# Side-chain swaps in a minibinder against a YqcC-like protein

The target was a YqcC-like domain-containing protein from Gammaproteobacteria.

Target sequence: MVAVLISQPVPTMTSPQNSQALAQAADCVLAVEQAMRDGGLWHTDVPTPAAMASRTPFCADTLAFTEWLQFIFVPRMRELIETGGPLPSASGIAVMAEAKLTGNSSAENLVIEVLAAFDRLVEREAG

Starting binder: MKIEDLTKKDLKRLRKRLKKRAKKYGSKYFKIFFGNPKTKKEAEEAVDIFIDFLKEEVKKRRKKQ

The two are predicted to dock like this:
């Protein structure tokens, strides 16, 4: 029997910075999803694979920003956090949120606030 | 920060910061936000696309008054 699978460590954070930052990122991602669900911003229809594969930043040419959050940001960040991978080295998500979320609802304002905190976290950890 | 409050200086600083990170970390860490670039050059180009978008949004908001 191959011991290779036994040699795979539990995907735990070995860097103090990384584990604290991942916990903070998880809080942000959860807060975004919760705000969107509570505020009626969560979509029922899944975008096409082609729309989600856009090479434009934030899929701005093919997705509404709330679709990008729901179908790209949340699941990709959840996977990254669950695997202990490094946080993104760059973001501009709060500024994009300000540009795209123009309804001025409490849910949209909360999403913008949480994403601003996420941007500050990413910038702090990148360095 | 509200988008209409972004100055030309703010956008220049943001572009510089994002390009520095694209050069340092390459495309690997840009894939969530910047169109899944495959190379450092593509990541840098994605930054320019993003900054140009912000410039246009600032113009639109200032004219919408």
């Amino acid at each position: 029997m191959v011991a290779v699978l036994i040699s795979q460590p539990v995907p735990t954070m070995t860097s103090p910075q990384n584990s604290q930052a991942l916990a903070q990122a998880a809080d942000c991602v959860l807060a975004v999803e919760q705000a969107m669900r509570d505020g009626g911003l969560w979509h029922t229809d899944v975008p096409t694979p082609a729309a989600m594969a856009s090479r434009t930043p934030f899929c701005a040419d093919t997705l509404a920003f709330t679709e990008w959050l729901q179908f790209i940001f949340v699941p990709r960040m959840r996977e990254l956090i669950e695997t202990g991978g490094p946080l993104p080295s760059a973001s501009g998500i709060a500024v994009m949120a300000e540009a795209k979320l123009t309804g001025n609802s409490s849910a949209e304002n909360l999403v913008i606030e949480v994403l601003a905190a996420f941007d500050r976290l990413v910038e702090r950890e990148a360095g | 920060m509200k988008i209409e409050d972004l100055t030309k200086k703010d956008l220049k600083r943001l572009r510089k910061r994002l390009k520095k990170r694209a050069k340092k970390y390459g495309s690997k860490y840009f894939k969530i936000f910047f169109g899944n670039p495959k190379t450092k050059k593509e990541a840098e180009e994605a930054v320019d696309i993003f900054i140009d978008f912000l410039k246009e949004e600032v113009k639109k908001r200032r004219k919408k008054q």

All structures here are computer models, and every effect on binding was predicted from them rather than measured.

## 1. L18->A

This swap shortened a leucine in binder helix 1, whose partners were unknown because the starting design had no well-defined placement on the target. It was predicted to be damaging. The variant could not be placed reliably either, so contacts offered no explanation.

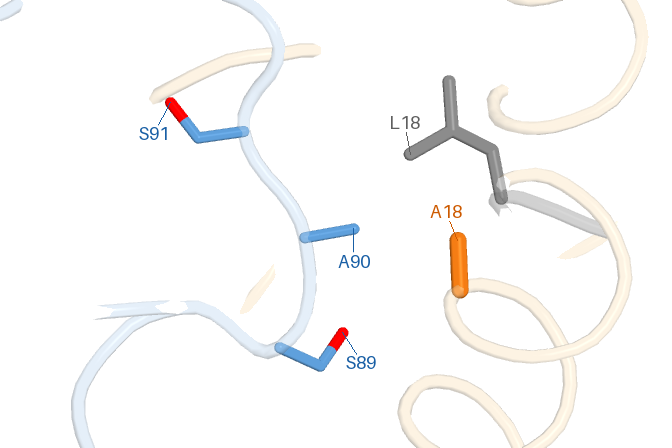
Binder swap L18->A near target S89, A90 and S91, with the old side chain gray, the new one orange and target residues blue. Here and below, any dashes link polar atoms that lie close in one sampled model; the text counts only contacts that most of the models share.

## 2. E42->Q

E42, in helix 3 of the starting binder, had no assignable partner when its charge was removed. The swap was predicted to be tolerated, with essentially no change. The binding mode stayed uncertain, and the starting design remained the running best.

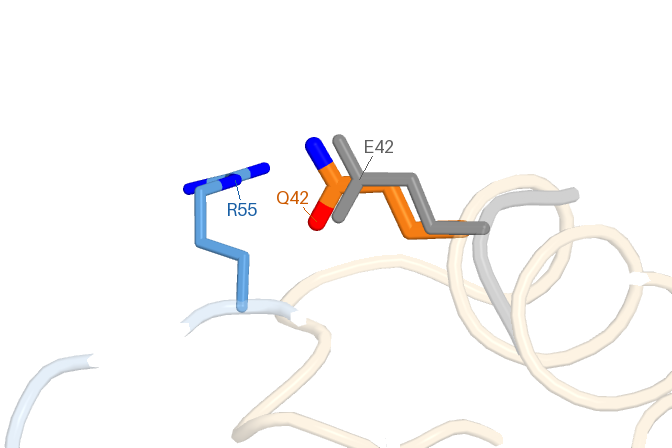
E42->Q beside target R55.

## 3. Y29->E

Glutamate replaced a helix 2 tyrosine whose contacts were likewise undefined. The modelled interaction got much stronger, and this variant became the running best. The binder now took a definite position, with E29 against target P88. That modest contact hardly explained the gain; perhaps the tyrosine ring had obstructed the approach to this target loop.

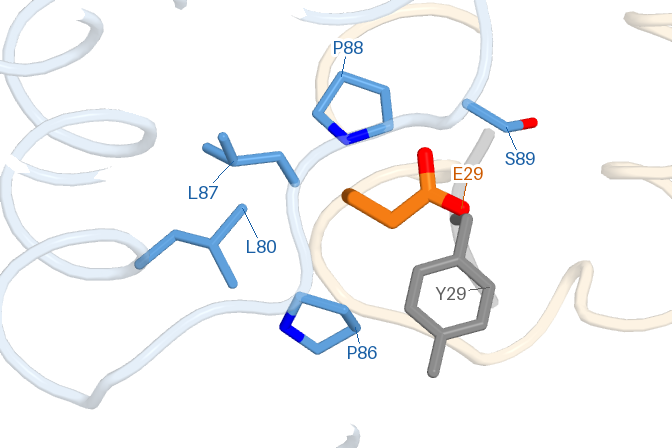
Y29->E with target L80 and the stretch from P86 to S89.

## 4. L54->V + R61->M

In binder helix 3, L54 rested on target V95, and R61 hydrogen-bonded to the backbone of target E98. Together the swaps were predicted to be severely damaging. V54 still reached V95, but M61 found no stable partner, and binder F33 lost target M77. Methionine cannot replace arginine as a hydrogen-bond donor, a plausible cause, although the swap was not tested alone.

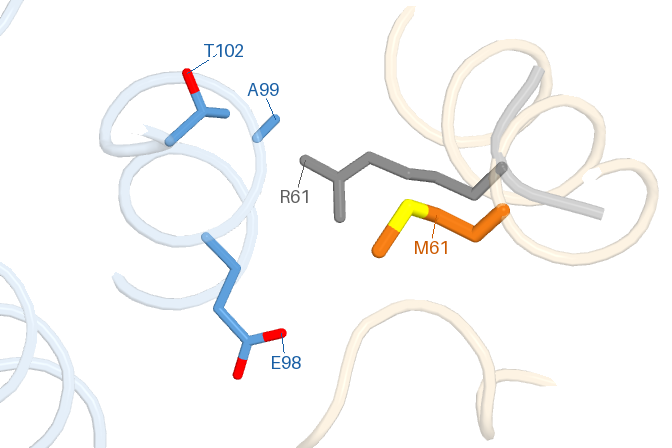
R61->M near target E98, A99 and T102.

## 5. L6->F + F50->L

L6, in a binder loop, touched target V95, while F50 in helix 3 lay across target P57, F58, G92 and M96. The pair weakened the modelled interaction. F6 kept V95, whereas L50 held P57 and F58 but lost G92 and M96. Leucine may be too small to span this patch, though F6 could share the blame.

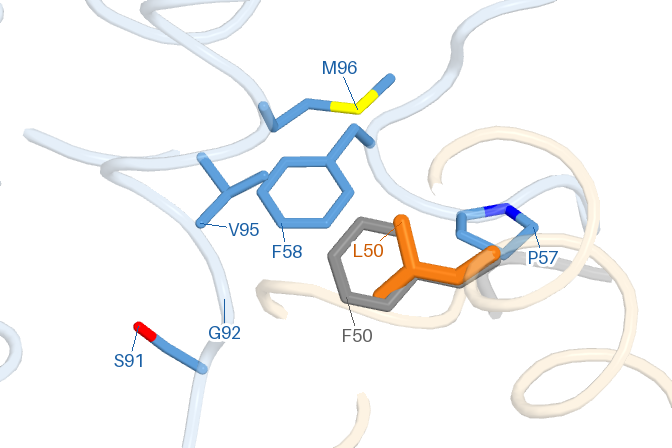
F50->L among target P57, F58, G92 and M96.

## 6. G35->N

G35, in the binder loop before helix 3, only grazed target S54. Asparagine here was predicted to be highly damaging, and the binder no longer settled into a reliable position. The loop may need backbone angles that come easily to glycine, or may have little room for a side chain.

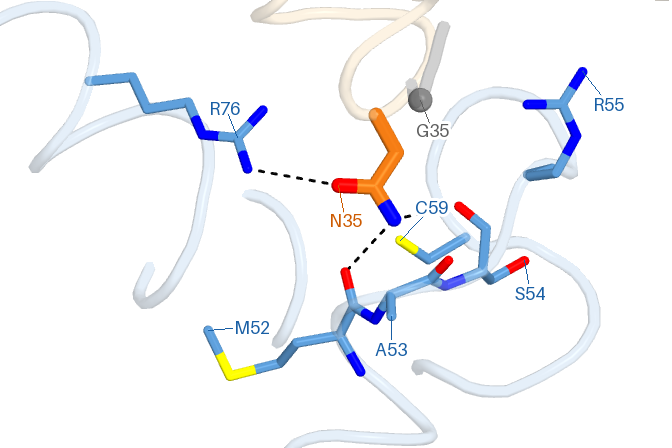
G35->N near target S54, R55 and C59.

## 7. E42->G

In the running best, binder E42 formed a salt bridge with target R55. With glycine, the modelled interaction got weaker. The bridge disappeared, and removing a like-charge encounter between binder K38 and R55 did not compensate. Glycine may also have loosened helix 3. The tolerated glutamine of variant 2 came before the binder had a defined position, so it said little about this bridge.

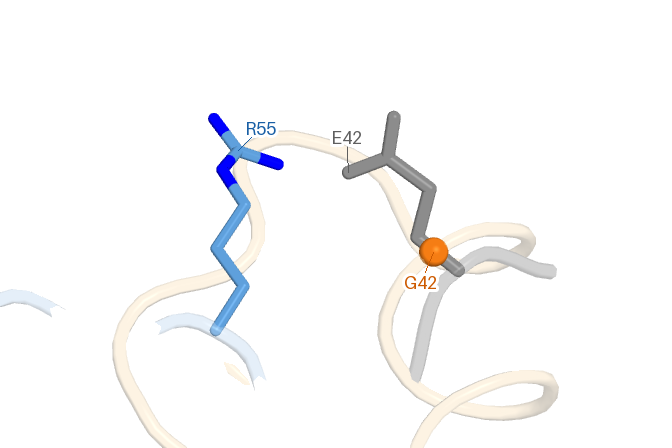
E42->G opposite target R55.

## 8. L54->A

This swap trimmed the helix 3 leucine that leaned on target V95. It was predicted to be tolerated, leaving the running best in place. A54 only brushed V95, while binder K38 gained contact with target R55. Bulk at position 54 seemed dispensable, which increased the suspicion on R61->M in variant 4.

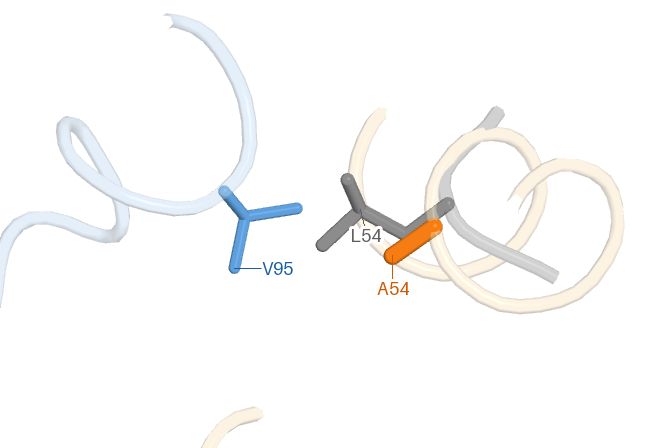
L54->A facing target V95.

## 9. L18->F + F34->Y

Binder L18 sat against target A90 and S91, and loop residue F34 against target P57. The modelled interaction became far weaker. F18 retained only A90, while Y34 kept P57 and added a hydrogen bond to the S91 backbone. Binder K28 and I32 picked up target L80, and F33 lost M77. The larger side chains may have shifted the binder's seating, but their effects could not be separated.

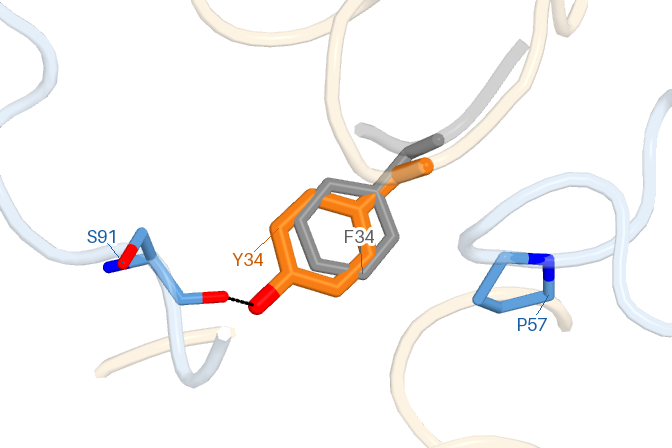
F34->Y with target P57 and S91.

## 10. L18->K + R21->N

Both helix 1 residues faced one target loop: L18 touched A90 and S91, while R21 lay along S89 and A90 and hydrogen-bonded to the A90 backbone. The combination was predicted to be very damaging. K18 kept the leucine's partners and hydrogen-bonded to their backbones, and N21 bonded to S89. Binder I32 gained target W68, but F33 lost M77 and S91. The new polar contacts, which require shedding water, apparently did not repay the lost packing.

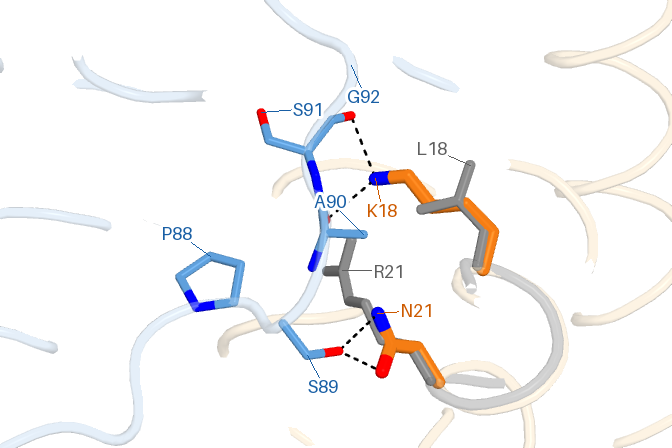
L18->K + R21->N along the target loop from P88 to G92.

## 11. F50->Y + F53->D

Binder F50 covered target P57, F58, G92 and M96, and one helical turn along, F53 met target M96, A99 and K100. The modelled interaction weakened. Y50 kept most of its packing and hydrogen-bonded to the backbone of S91 and G92, but D53 scarcely reached M96. Binder L54 gained M96, and binder E57 formed a salt bridge with K100. Putting polar groups on a largely nonpolar patch probably cost more than these additions returned.

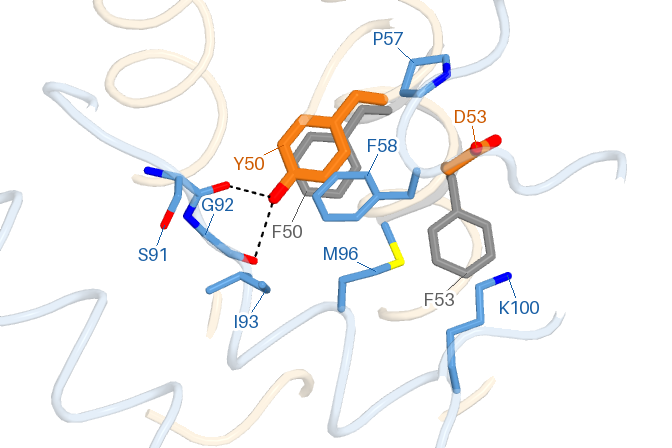
F50->Y + F53->D with target P57, F58, S91, G92, M96 and K100.

## 12. F53->Y + E57->A

Binder F53 contacted target M96, A99 and K100, and nearby E57 also touched A99. These swaps were predicted to be damaging. Y53 kept M96 but exchanged its other partners for T56 and A60, while A57 stayed on A99. Binder F33 lost M77, and K38 moved away from R55. Either the redirected ring or the missing negative charge near K100 could have been responsible.

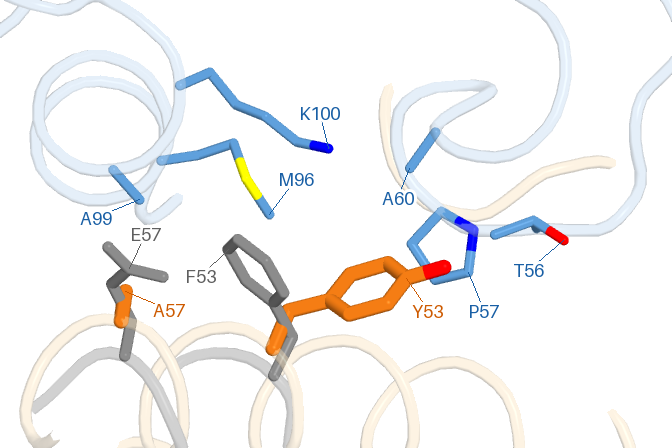
F53->Y + E57->A near target T56, A60, M96, A99 and K100.

## 13. E29->G

Glycine replaced the helix 2 glutamate that rested on target P88. The swap was predicted to be advantageous and gave a new running best. G29 made a main-chain hydrogen bond with target S89. Binder R21 traded its packing against S89 for a bond to that residue's backbone, a salt bridge with E123 and contact with A126. Binder I32 lost F73, and F33 lost M77. The progression from tyrosine to glutamate to glycine suggested that less bulk lets the backbones approach more closely.

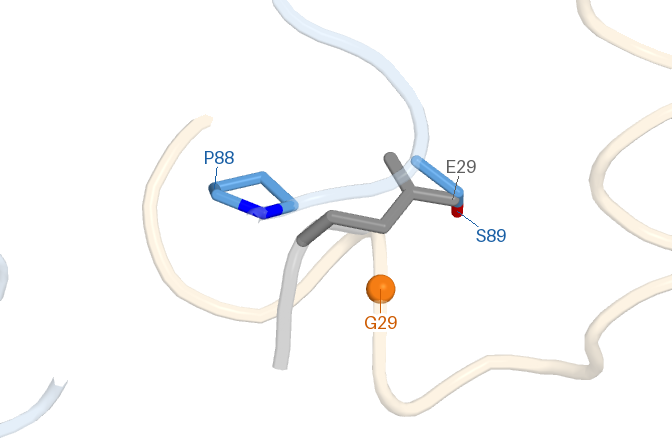
E29->G near target P88 and S89, with the old binder superposed on the new pose.

## 14. Y25->A + F33->V

Y25 in binder helix 1 touched target S89 and hydrogen-bonded to the A126 backbone. Loop residue F33 nestled among target F58, W68, F73, P88, S91, I93 and F118, and shared a main-chain hydrogen bond with F58. Shrinking both made the modelled interaction much weaker. A25 had no lasting contact, and V33 reached only F58 and I93, without the hydrogen bond. Binder L18 lost A90, while A46 gained P57. An underfilled aromatic pocket was a likely cause, though losing Y25 may also have mattered.

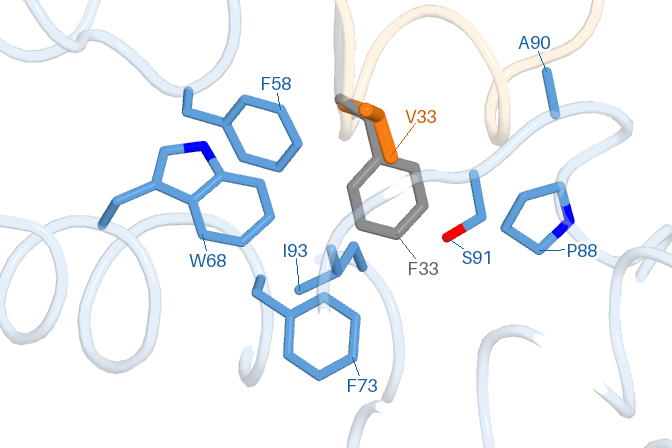
F33->V among target F58, W68, F73, P88 and I93.

## 15. K38->F

K38, in the binder loop before helix 3, made only glancing contact with target R55. Phenylalanine was predicted to be severely damaging, and the complex lost its well-defined arrangement. So slight a contact did not explain this; a nonpolar ring may have favored another loop conformation.

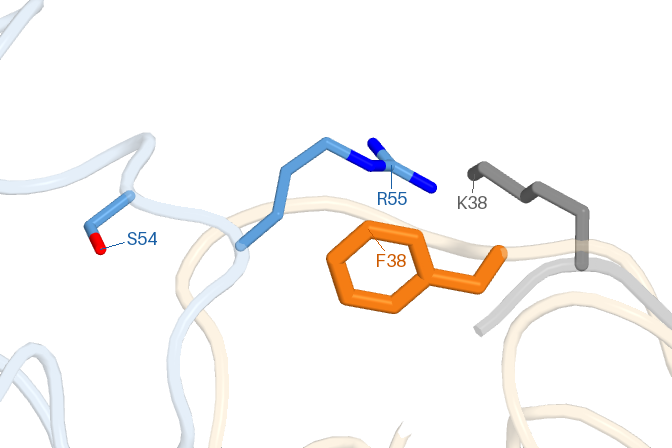
K38->F beside target S54 and R55.

## 16. I49->V + F53->I

In binder helix 3, I49 touched target P57, and F53 touched target M96 and K100. The modelled interaction got stronger, and both swaps entered the running best. V49 kept P57, I53 kept M96, and binder E57 formed a salt bridge with K100. Compact nonpolar side chains may have preserved the packing while making room for that pair. Neither swap was tested alone, and the same bridge had not rescued variant 11.

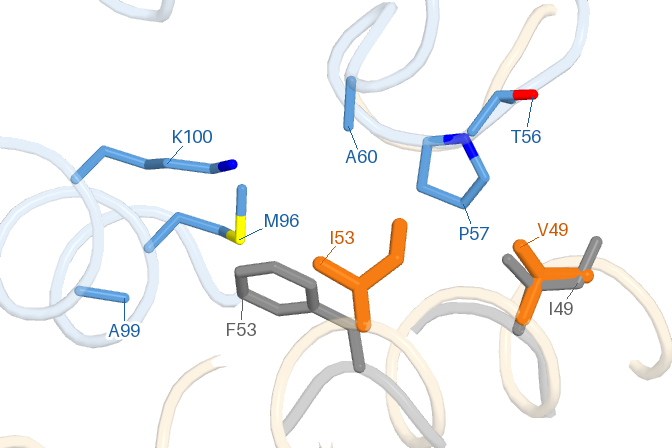
I49->V + F53->I with target P57, M96, A99 and K100.

## 17. G35->F + L54->Y

Binder G35 skimmed the target loop from S54 to P57, and L54 lay on target V95. Adding both rings was predicted to be highly damaging. F35 met R55, Y54 reached V95 and A99, and binder R21, F50 and I53 gained A90, V95 and A60, respectively. However, R21 lost A126, and F33 lost W68 and its main-chain bond to F58. As in variant 6, replacing G35 may have distorted the loop, although Y54 could have contributed.

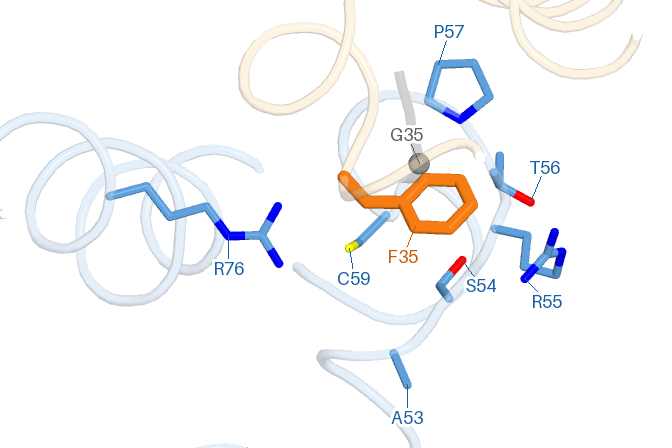
G35->F near the target loop from A53 to P57.

## 18. L18->K

Lysine, now on its own, replaced the helix 1 leucine that touched target A90. The modelled interaction weakened sharply. K18 formed a salt bridge with target E123, but binder R21 lost its own bridge to that residue, and Y25 lost S89 and its hydrogen bond to A126. Binder L54 gained M96. The lysine seemed to compete with R21, unsettling helix 1 for no net gain in charge pairing.

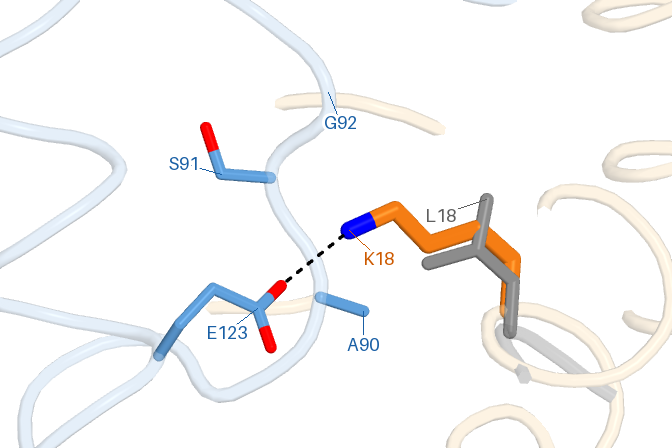
L18->K with target A90, S91 and E123.

## What the predictions favored

The best design overall was variant 16, which carried Y29->G + I49->V + F53->I. It had a well-defined modelled interface and was predicted to bind far better than the start.

Final binder: MKIEDLTKKDLKRLRKRLKKRAKKYGSKGFKIFFGNPKTKKEAEEAVDVFIDILKEEVKKRRKKQ

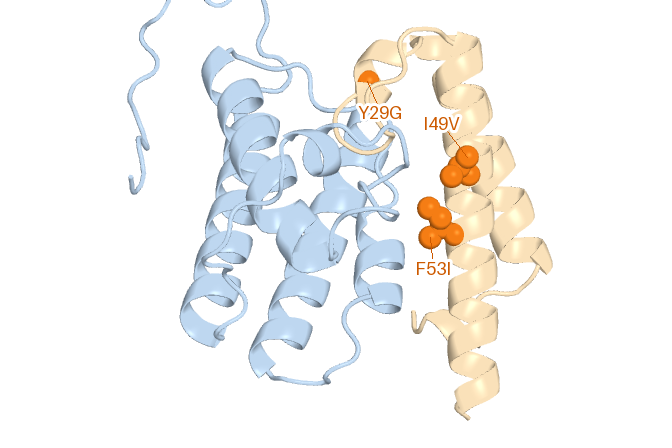
The final complex, with the target pale blue, the binder pale orange and side chains that differ from the start as orange spheres.

The predictions favored a nonpolar center. Binder F33 filled the target pocket lined by F58, W68, F73, I93 and F118, while F34, V49 and F50 gathered around target P57. F50 and the compact I53 covered target M96. Variants that shrank F33 or F50, or added polar groups at 34, 50 or 53, fared worse, though always alongside a second swap.

Along the target's S89 to S91 loop, the models preferred glycine at binder position 29 for backbone pairing and leucine at 18 against A90. At the rim, they retained long polar side chains: binder R17 and R21 paired with target E123, E57 paired with K100, and Y25 and R61 bonded to the target backbone.

The predictions argued against replacing binder G35, putting phenylalanine at 38 or glycine at 42, and introducing a competing lysine at 18, whereas position 54 tolerated alanine. New hydrogen bonds and salt bridges did not help when established packing was lost with them.